Biochemist: Which surface of the target, the alkylhydroperoxidase AhpD from Vitreoscilla, does this minibinder cover?

Target sequence: MKRISLSNLKSEPYQHMIQLDAQVNQMVQDAGIDEGFHHLLRLHGSRLNGCAFCVKLHLADALKHGENTERITLSAVWRESQYFSPAEKAALALIEALTHIDQAPLLENSYAQAQALWSEEALIALEWIGIVINAWNRIGIAGQLQAKP

Starting binder: SKYEKKLIKAIKYLQKLIKEYQETVEEYEEEAKEKKDDDDDDDDDDEDDDDELAWLKMKIKNLAYQIPYNAEKVAMHAYDVKHFGGHHGGHHLQ

Computed backbone of the complex, before any changes:
Amino acid sequence: MKRISLSNLKSEPYQHMIQLDAQVNQMVQDAGIDEGFHHLLRLHGSRLNGCAFCVKLHLADALKHGENTERITLSAVWRESQYFSPAEKAALALIEALTHIDQAPLLENSYAQAQALWSEEALIALEWIGIVINAWNRIGIAGQLQAKP
Amino acid sequence: SKYEKKLIKAIKYLQKLIKEYQETVEEYEEEAKEKKDDDDDDDDDDEDDDDELAWLKMKIKNLAYQIPYNAEKVAMHAYDVKHFGGHHGGHHLQ
Repeated sequence: MKRISLSNLKSEPYQHMIQLDAQVNQMVQDAGIDEGFHHLLRLHGSRLNGCAFCVKLHLADALKHGENTERITLSAVWRESQYFSPAEKAALALIEALTHIDQAPLLENSYAQAQALWSEEALIALEWIGIVINAWNRIGIAGQLQAKP
Repeated sequence: SKYEKKLIKAIKYLQKLIKEYQETVEEYEEEAKEKKDDDDDDDDDDEDDDDELAWLKMKIKNLAYQIPYNAEKVAMHAYDVKHFGGHHGGHHLQ
């Protein structure tokens, strides 16, 4: 049977999801978070959830906005890399904790580290990145979107 | 001044969004044109079944939500430069 897509532009919930995402993009910009790094964070969450379609999209946008293949590749093993500042590692940890939300100690530790290294405005934006990318990953995976060449 | 720096930053970001919007629309039109030329009958292939076209439409709409907000920010910062860079009839600002 054909998998029903949630990516229906005529659907009210999908339109509201796009609006929410646009507001998060604005929040991230206002907080001064680098746009390339923003897409790297979304790629990171998408990789953790196994949403190949979303990984491909954010790979392209990360590269367009100044990220490079070494940082993108090493984000999968960010704990073992010197390619990321302490603040960037805290953001990556926070996205990871928001994705593995059923592992309570991860969020408490990552929140404390991010709070120490990011402004309040940026911390809020980072959490919203985690929230919206996980929602997009669910939409894509539930609809069986595939990464295509 | 700090007001002028905020205005310039807002203008640059709005310009970036408009450019991205125009580029994405052009990409959508080229992709849609190529697929229309290969399939002339409007059959049961819905316009939203193509993942690439749907992604481009979503990106266009996302940018369309951001542009008016950022245009308003430019206007707000321009008013700030005007008001703090001048005097108001008979009254002086610090």

Structural biologist: A mostly helical face. The binder's second helix lies along the target's I18 to D30 stretch and also reaches its F53, L57 and D61. The binder's first helix meets the target's Q29, E35 and K64. All the structures and outcomes here are computed predictions, not measurements.

Biochemist: Each round is compared with the baseline, the best binder so far. What does E20S+K59A+N70L do?

Structural biologist: The predicted effect is strongly negative. The binder's E20 starts near the like-charged target E35, its K59 forms a salt bridge with target D61, and its N70 hydrogen-bonds to target Q26. The variant cannot be placed reliably, so there are no new contacts to read and no way to apportion blame.

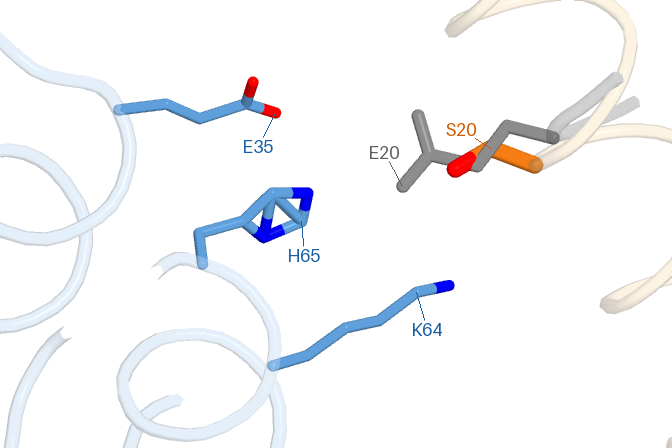
E20S near target E35, K64 and H65, with the old side chain gray, the new one orange and target residues blue. Dashes in these pictures mark polar contacts in a single prediction; only those that persist from model to model count as bonds in the text.

Biochemist: What about M58A+Y69L, both in the second helix?

Structural biologist: The modelled interface improves, and this becomes the baseline. Binder M58 rests against target Y14, I18 and W136; alanine keeps Y14 and I18. Leucine at 69 lies against target Q26, as tyrosine does, and binder Q66 gains contact with target N25. Smaller side chains may let the helix settle better, though neither swap is tested alone.

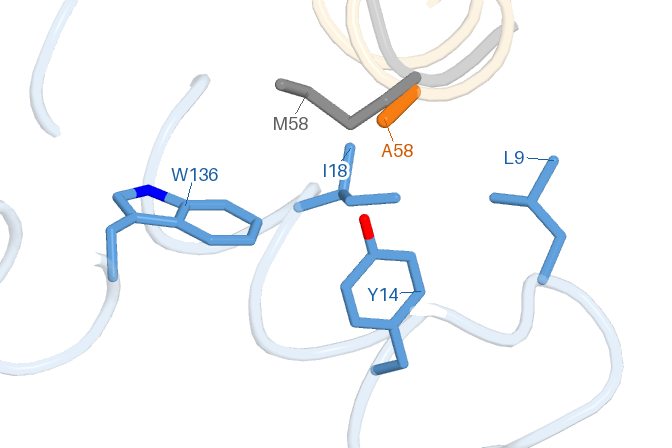
M58A beside target L9, Y14, I18 and W136.

Biochemist: And replacing lysines, with K16N+K57I+K59F?

Structural biologist: That is predicted to bind more weakly. Binder K16 gives up a salt bridge to target E35 and a hydrogen bond to target H65, and binder K59 loses target D61. Neither replacement finds a lasting partner, while isoleucine at 57 keeps the contact with target L9. The lost charge pairs are the likeliest cause.

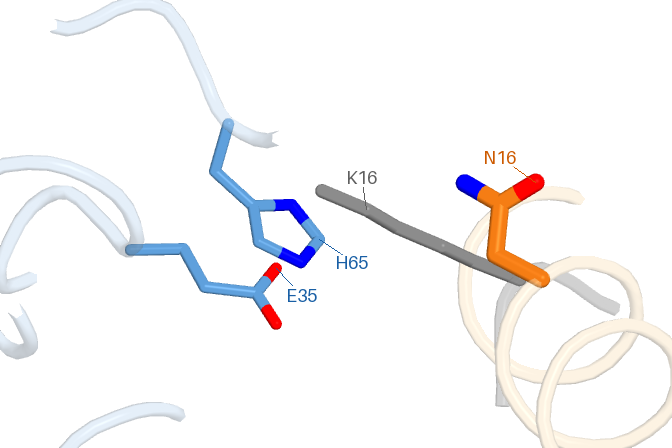
K16N with target E35 and H65.

Biochemist: How does W55Y fare alone?

Structural biologist: The modelled interface deteriorates sharply. Both rings sit against target F53 and L57, so the contacts do not explain it. Perhaps tryptophan's larger ring system covers that hydrophobic patch more fully.

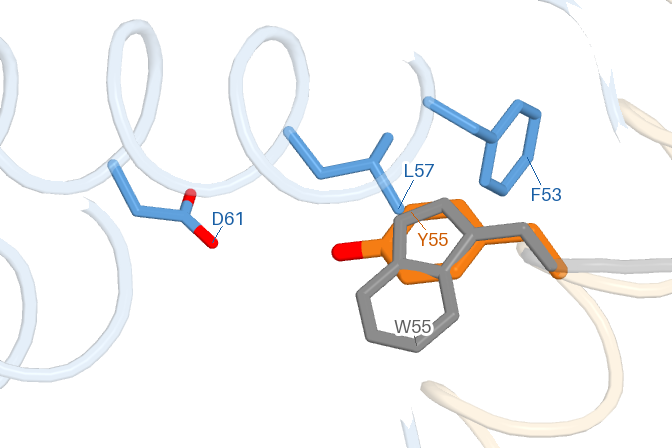
W55Y beside target F53, L57 and D61.

Biochemist: What happens with E20T+W55Y+N62V?

Structural biologist: The predicted effect is heavily negative, with no trustworthy placement of the binder. In the baseline, binder E20 lies near target E35 and D61, and binder N62 hydrogen-bonds to target D21 and N25, which valine's side chain cannot do. But W55Y is costly by itself, so this says little about its companions.

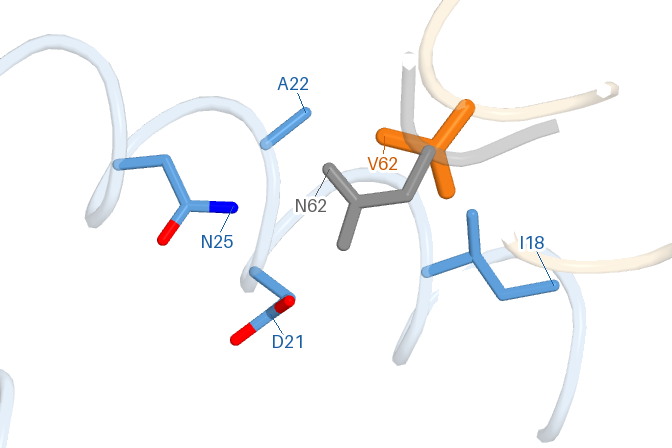
N62V among target I18, D21, A22 and N25.

Biochemist: Next, E23R+A54L?

Structural biologist: The modelled interface is essentially unchanged. Arginine at 23 turns a salt bridge with target K64 into a meeting of like charges. Binder A54 only grazes target S7, and leucine merely brushes S7 and L9. Binder L69 also leaves target Q26. That salt bridge may matter little, although the swaps could offset each other.

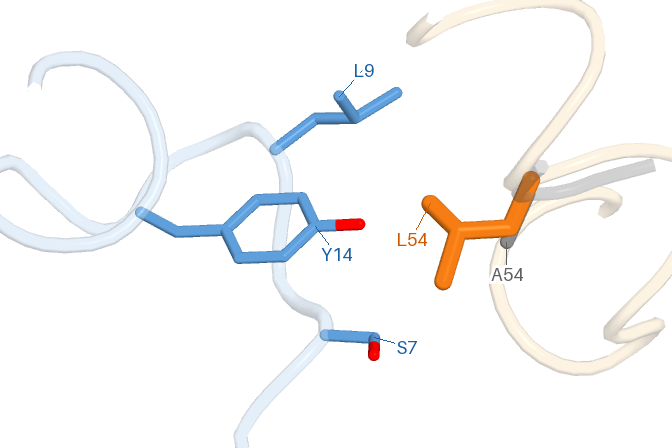
A54L near target S7, L9 and Y14.

Biochemist: What of Y13F+K16R, in the first helix?

Structural biologist: The pair is predicted to bind more weakly, and the binder shifts. Its residue 13 moves from target Q29 to A22 and Q23. Arginine at 16 leaves target E35 and H65 to lie against N25 and Q26 and hydrogen-bond to Q29. Keeping the positive charge does not preserve the arrangement, though either swap could be responsible.

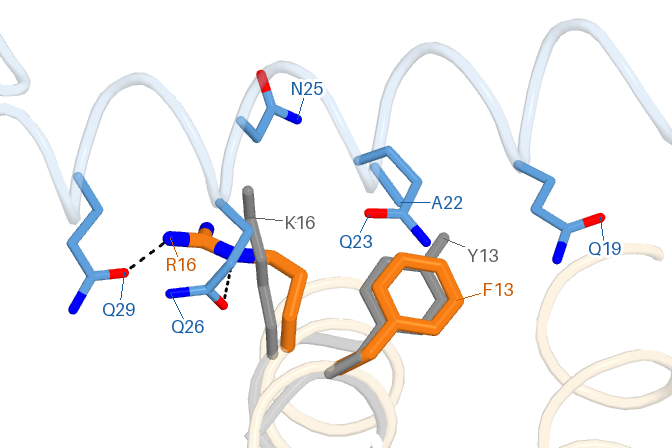
K16R and Y13F near target A22, Q23, N25, Q26 and Q29, with the old binder laid onto the new pose.

Biochemist: And K59Q by itself?

Structural biologist: Here the predicted effect is negative. Glutamine holds no lasting contact, so the salt bridge to target D61 disappears, along with lysine's nearness to the like-charged target K64. I infer that the attraction is worth more than the repulsion costs.

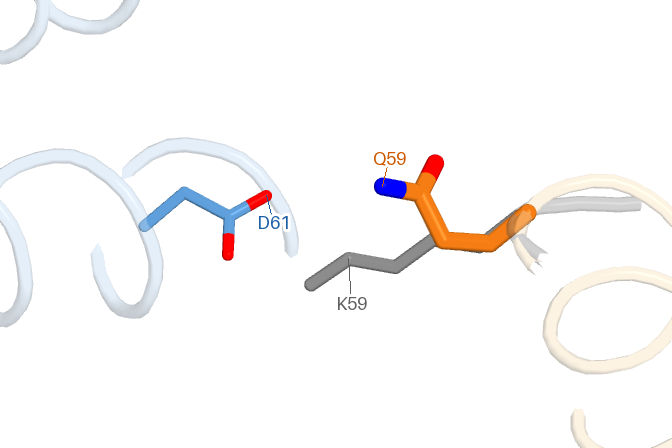
K59Q with target D61.

Biochemist: What comes of Y13F+D45E+A54I?

Structural biologist: It is predicted to bind more tightly and becomes the baseline. Binder F13 stays against target Q29, and loop residue 45 has no persistent target contact either way. Isoleucine at 54 nestles against target S7, L9 and Y14, where alanine hardly reaches. Binder K61 also gains target L9, and binder Q66 hydrogen-bonds to target Q26. Isoleucine's branched shape may fit where leucine only brushes, but no variant isolates it.

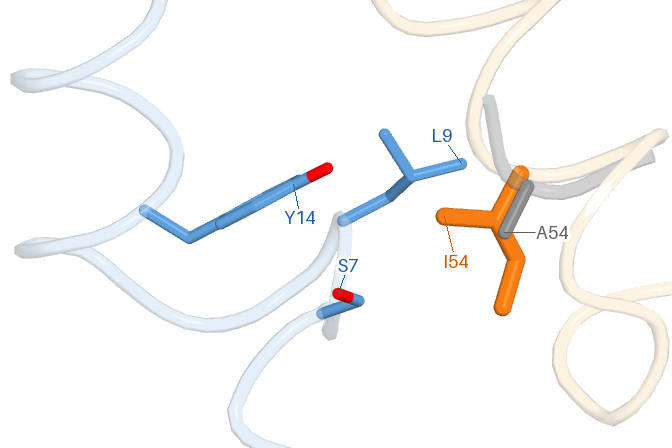
A54I beside target S7, L9 and Y14.

Biochemist: How about D46E+Y65F?

Structural biologist: The predicted effect is neutral. Binder residue 46 stays off the target in the acidic loop. Phenylalanine at 65 keeps target Q19 and A22 but loses I18, suggesting that the tyrosine hydroxyl is dispensable.

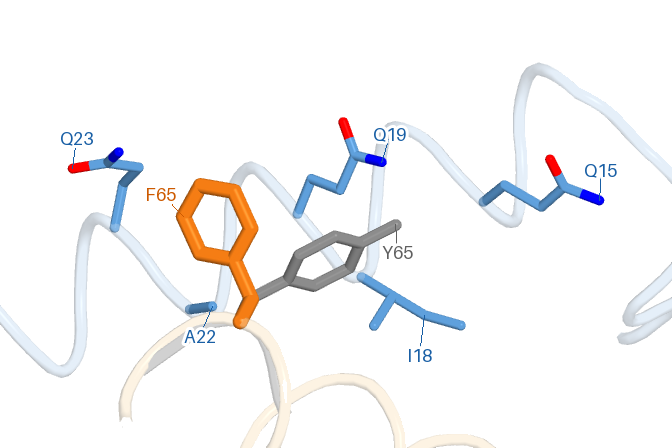
Y65F along target Q15, I18, Q19, A22 and Q23.

Biochemist: Then K16Q+A58D?

Structural biologist: That is predicted to bind far more weakly, from a shifted position. Glutamine at 16 trades target E35 and H65 for Q26. Aspartate at 58 loses target I18 and only skims S7 and Y14. Binder I54 and K57 come off target L9, and binder L69 off target Q26. A charge on a hydrophobic patch and a lost salt bridge could both contribute.

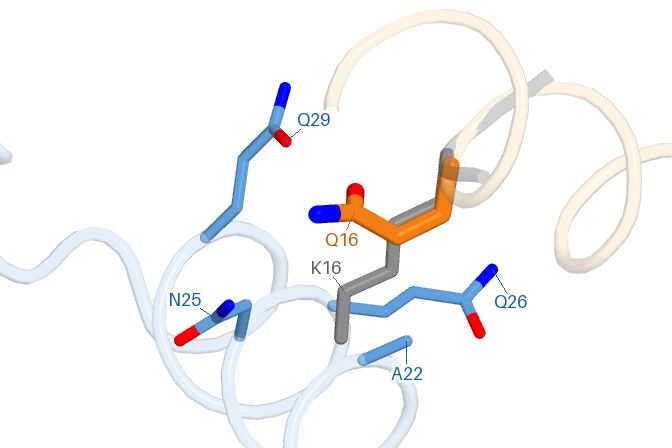
K16Q near target A22, N25, Q26 and Q29, with the old binder laid onto the new pose.

Biochemist: What does E23D do?

Structural biologist: It makes no real difference to the modelled interface. The shorter acid scarcely reaches target K64, losing the salt bridge. Binder E20 also loses its bridge to that lysine but gains a hydrogen bond to target H65. This edge appears to tolerate rearrangement.

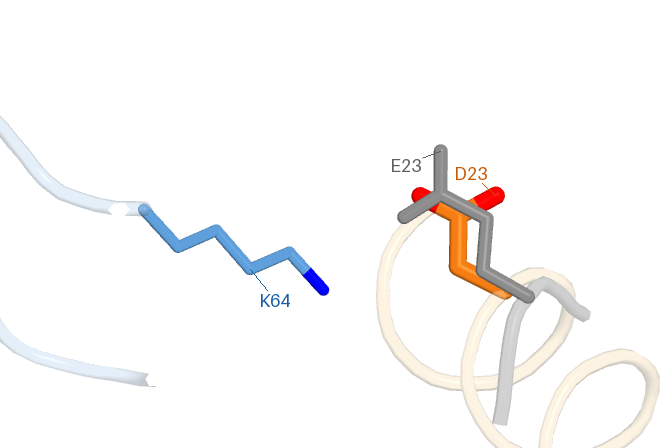
E23D with target K64.

Biochemist: And N70A?

Structural biologist: The predicted effect is positive, making this the baseline. Alanine gives up asparagine's hydrogen bond to target Q26 and hardly reaches it. Yet binder N62 gains contact with target I18, binder Q66 with target Q26, and binder L69 with target Q23, while binder Y65 and Q66 leave target A22. A smaller residue may let its neighbors seat better, outweighing the bond.

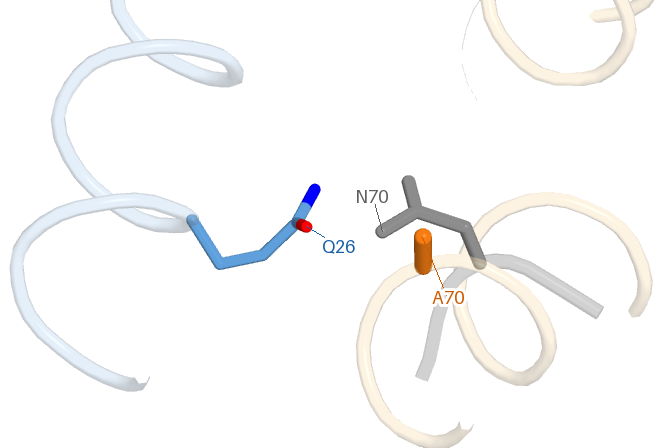
N70A with target Q26.

Biochemist: What follows from N62M?

Structural biologist: Predicted binding stays about level. Methionine loses the hydrogen bonds to target D21 and N25 but lies against I18, D21 and A22, and binder W55 picks up target W136. Nonpolar contact seems able to stand in for those bonds.

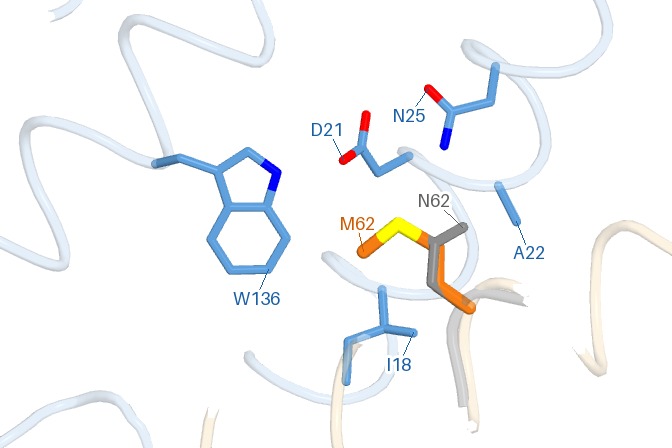
N62M among target I18, D21, A22, N25 and W136.

Biochemist: How does E20L+Y65W compare?

Structural biologist: The modelled interface holds steady. Leucine at 20 rests against target K64, giving up a salt bridge to it but also escaping the like charges of target E35 and D61, which may cancel out. Tryptophan at 65 keeps touching target Q19, without tyrosine's hydrogen bond to it or contact with I18.

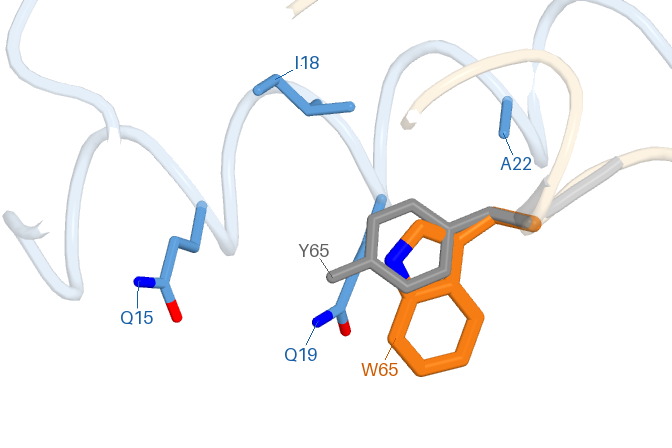
Y65W beside target Q15, I18, Q19 and A22.

Biochemist: And K16R+W55Y?

Structural biologist: The modelled interface deteriorates badly, and the binder moves. Arginine at 16 keeps the bridge to target E35 but loses H65, reaching instead to N25, Q26 and Q29. Tyrosine at 55 still meets target F53 and L57. Binder F13 slides from target Q29 to A22 and Q26, and binder D51 hydrogen-bonds to the backbone of target Q146. W55Y could account for the loss, though the pose also shifts in the other round with arginine at 16.

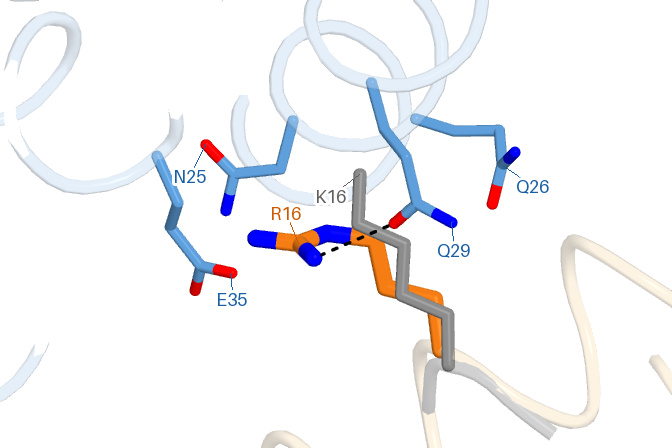
K16R near target N25, Q26, Q29 and E35, with the old binder laid onto the new pose.

Biochemist: Which design comes out best overall?

Structural biologist: The one carrying Y13F+D45E+A54I+M58A+Y69L+N70A. It is predicted to bind far more tightly than the starting binder, with a confidently modelled interface.

Final binder: SKYEKKLIKAIKFLQKLIKEYQETVEEYEEEAKEKKDDDDDDDDEDEDDDDELIWLKAKIKNLAYQIPLAAEKVAMHAYDVKHFGGHHGGHHLQ

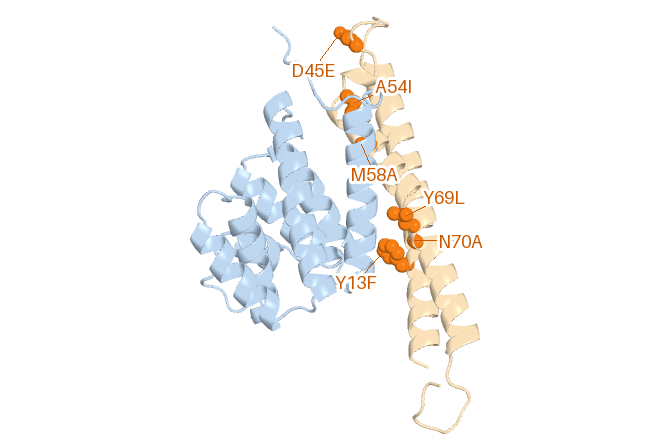
The whole final complex, target pale blue and binder pale orange, with side chains that differ from the start as orange spheres.

Biochemist: So what does this target want from a binder?

Structural biologist: The predictions favor tryptophan at binder position 55, against target F53 and L57, and lysine at 59, paired with target D61. Single swaps support both. They also favor lysine at 16, facing target E35 and H65, although it only ever changes alongside other swaps.

Along the second helix, they favor alanine at 70 and, with less certain individual credit, isoleucine at 54 by target S7, alanine at 58 against target I18, and leucine at 69 against target Q23 and Q26. Binder position 62 accepts asparagine or methionine, 65 accepts each aromatic tried, and 20, 23 and the acidic loop show some latitude.

The predictions argue against tyrosine at 55, removing the charge at 59 and, more tentatively, replacing lysine at 16 or putting an acid at 58. In these models, how the helix fits appears to matter more than keeping every hydrogen bond.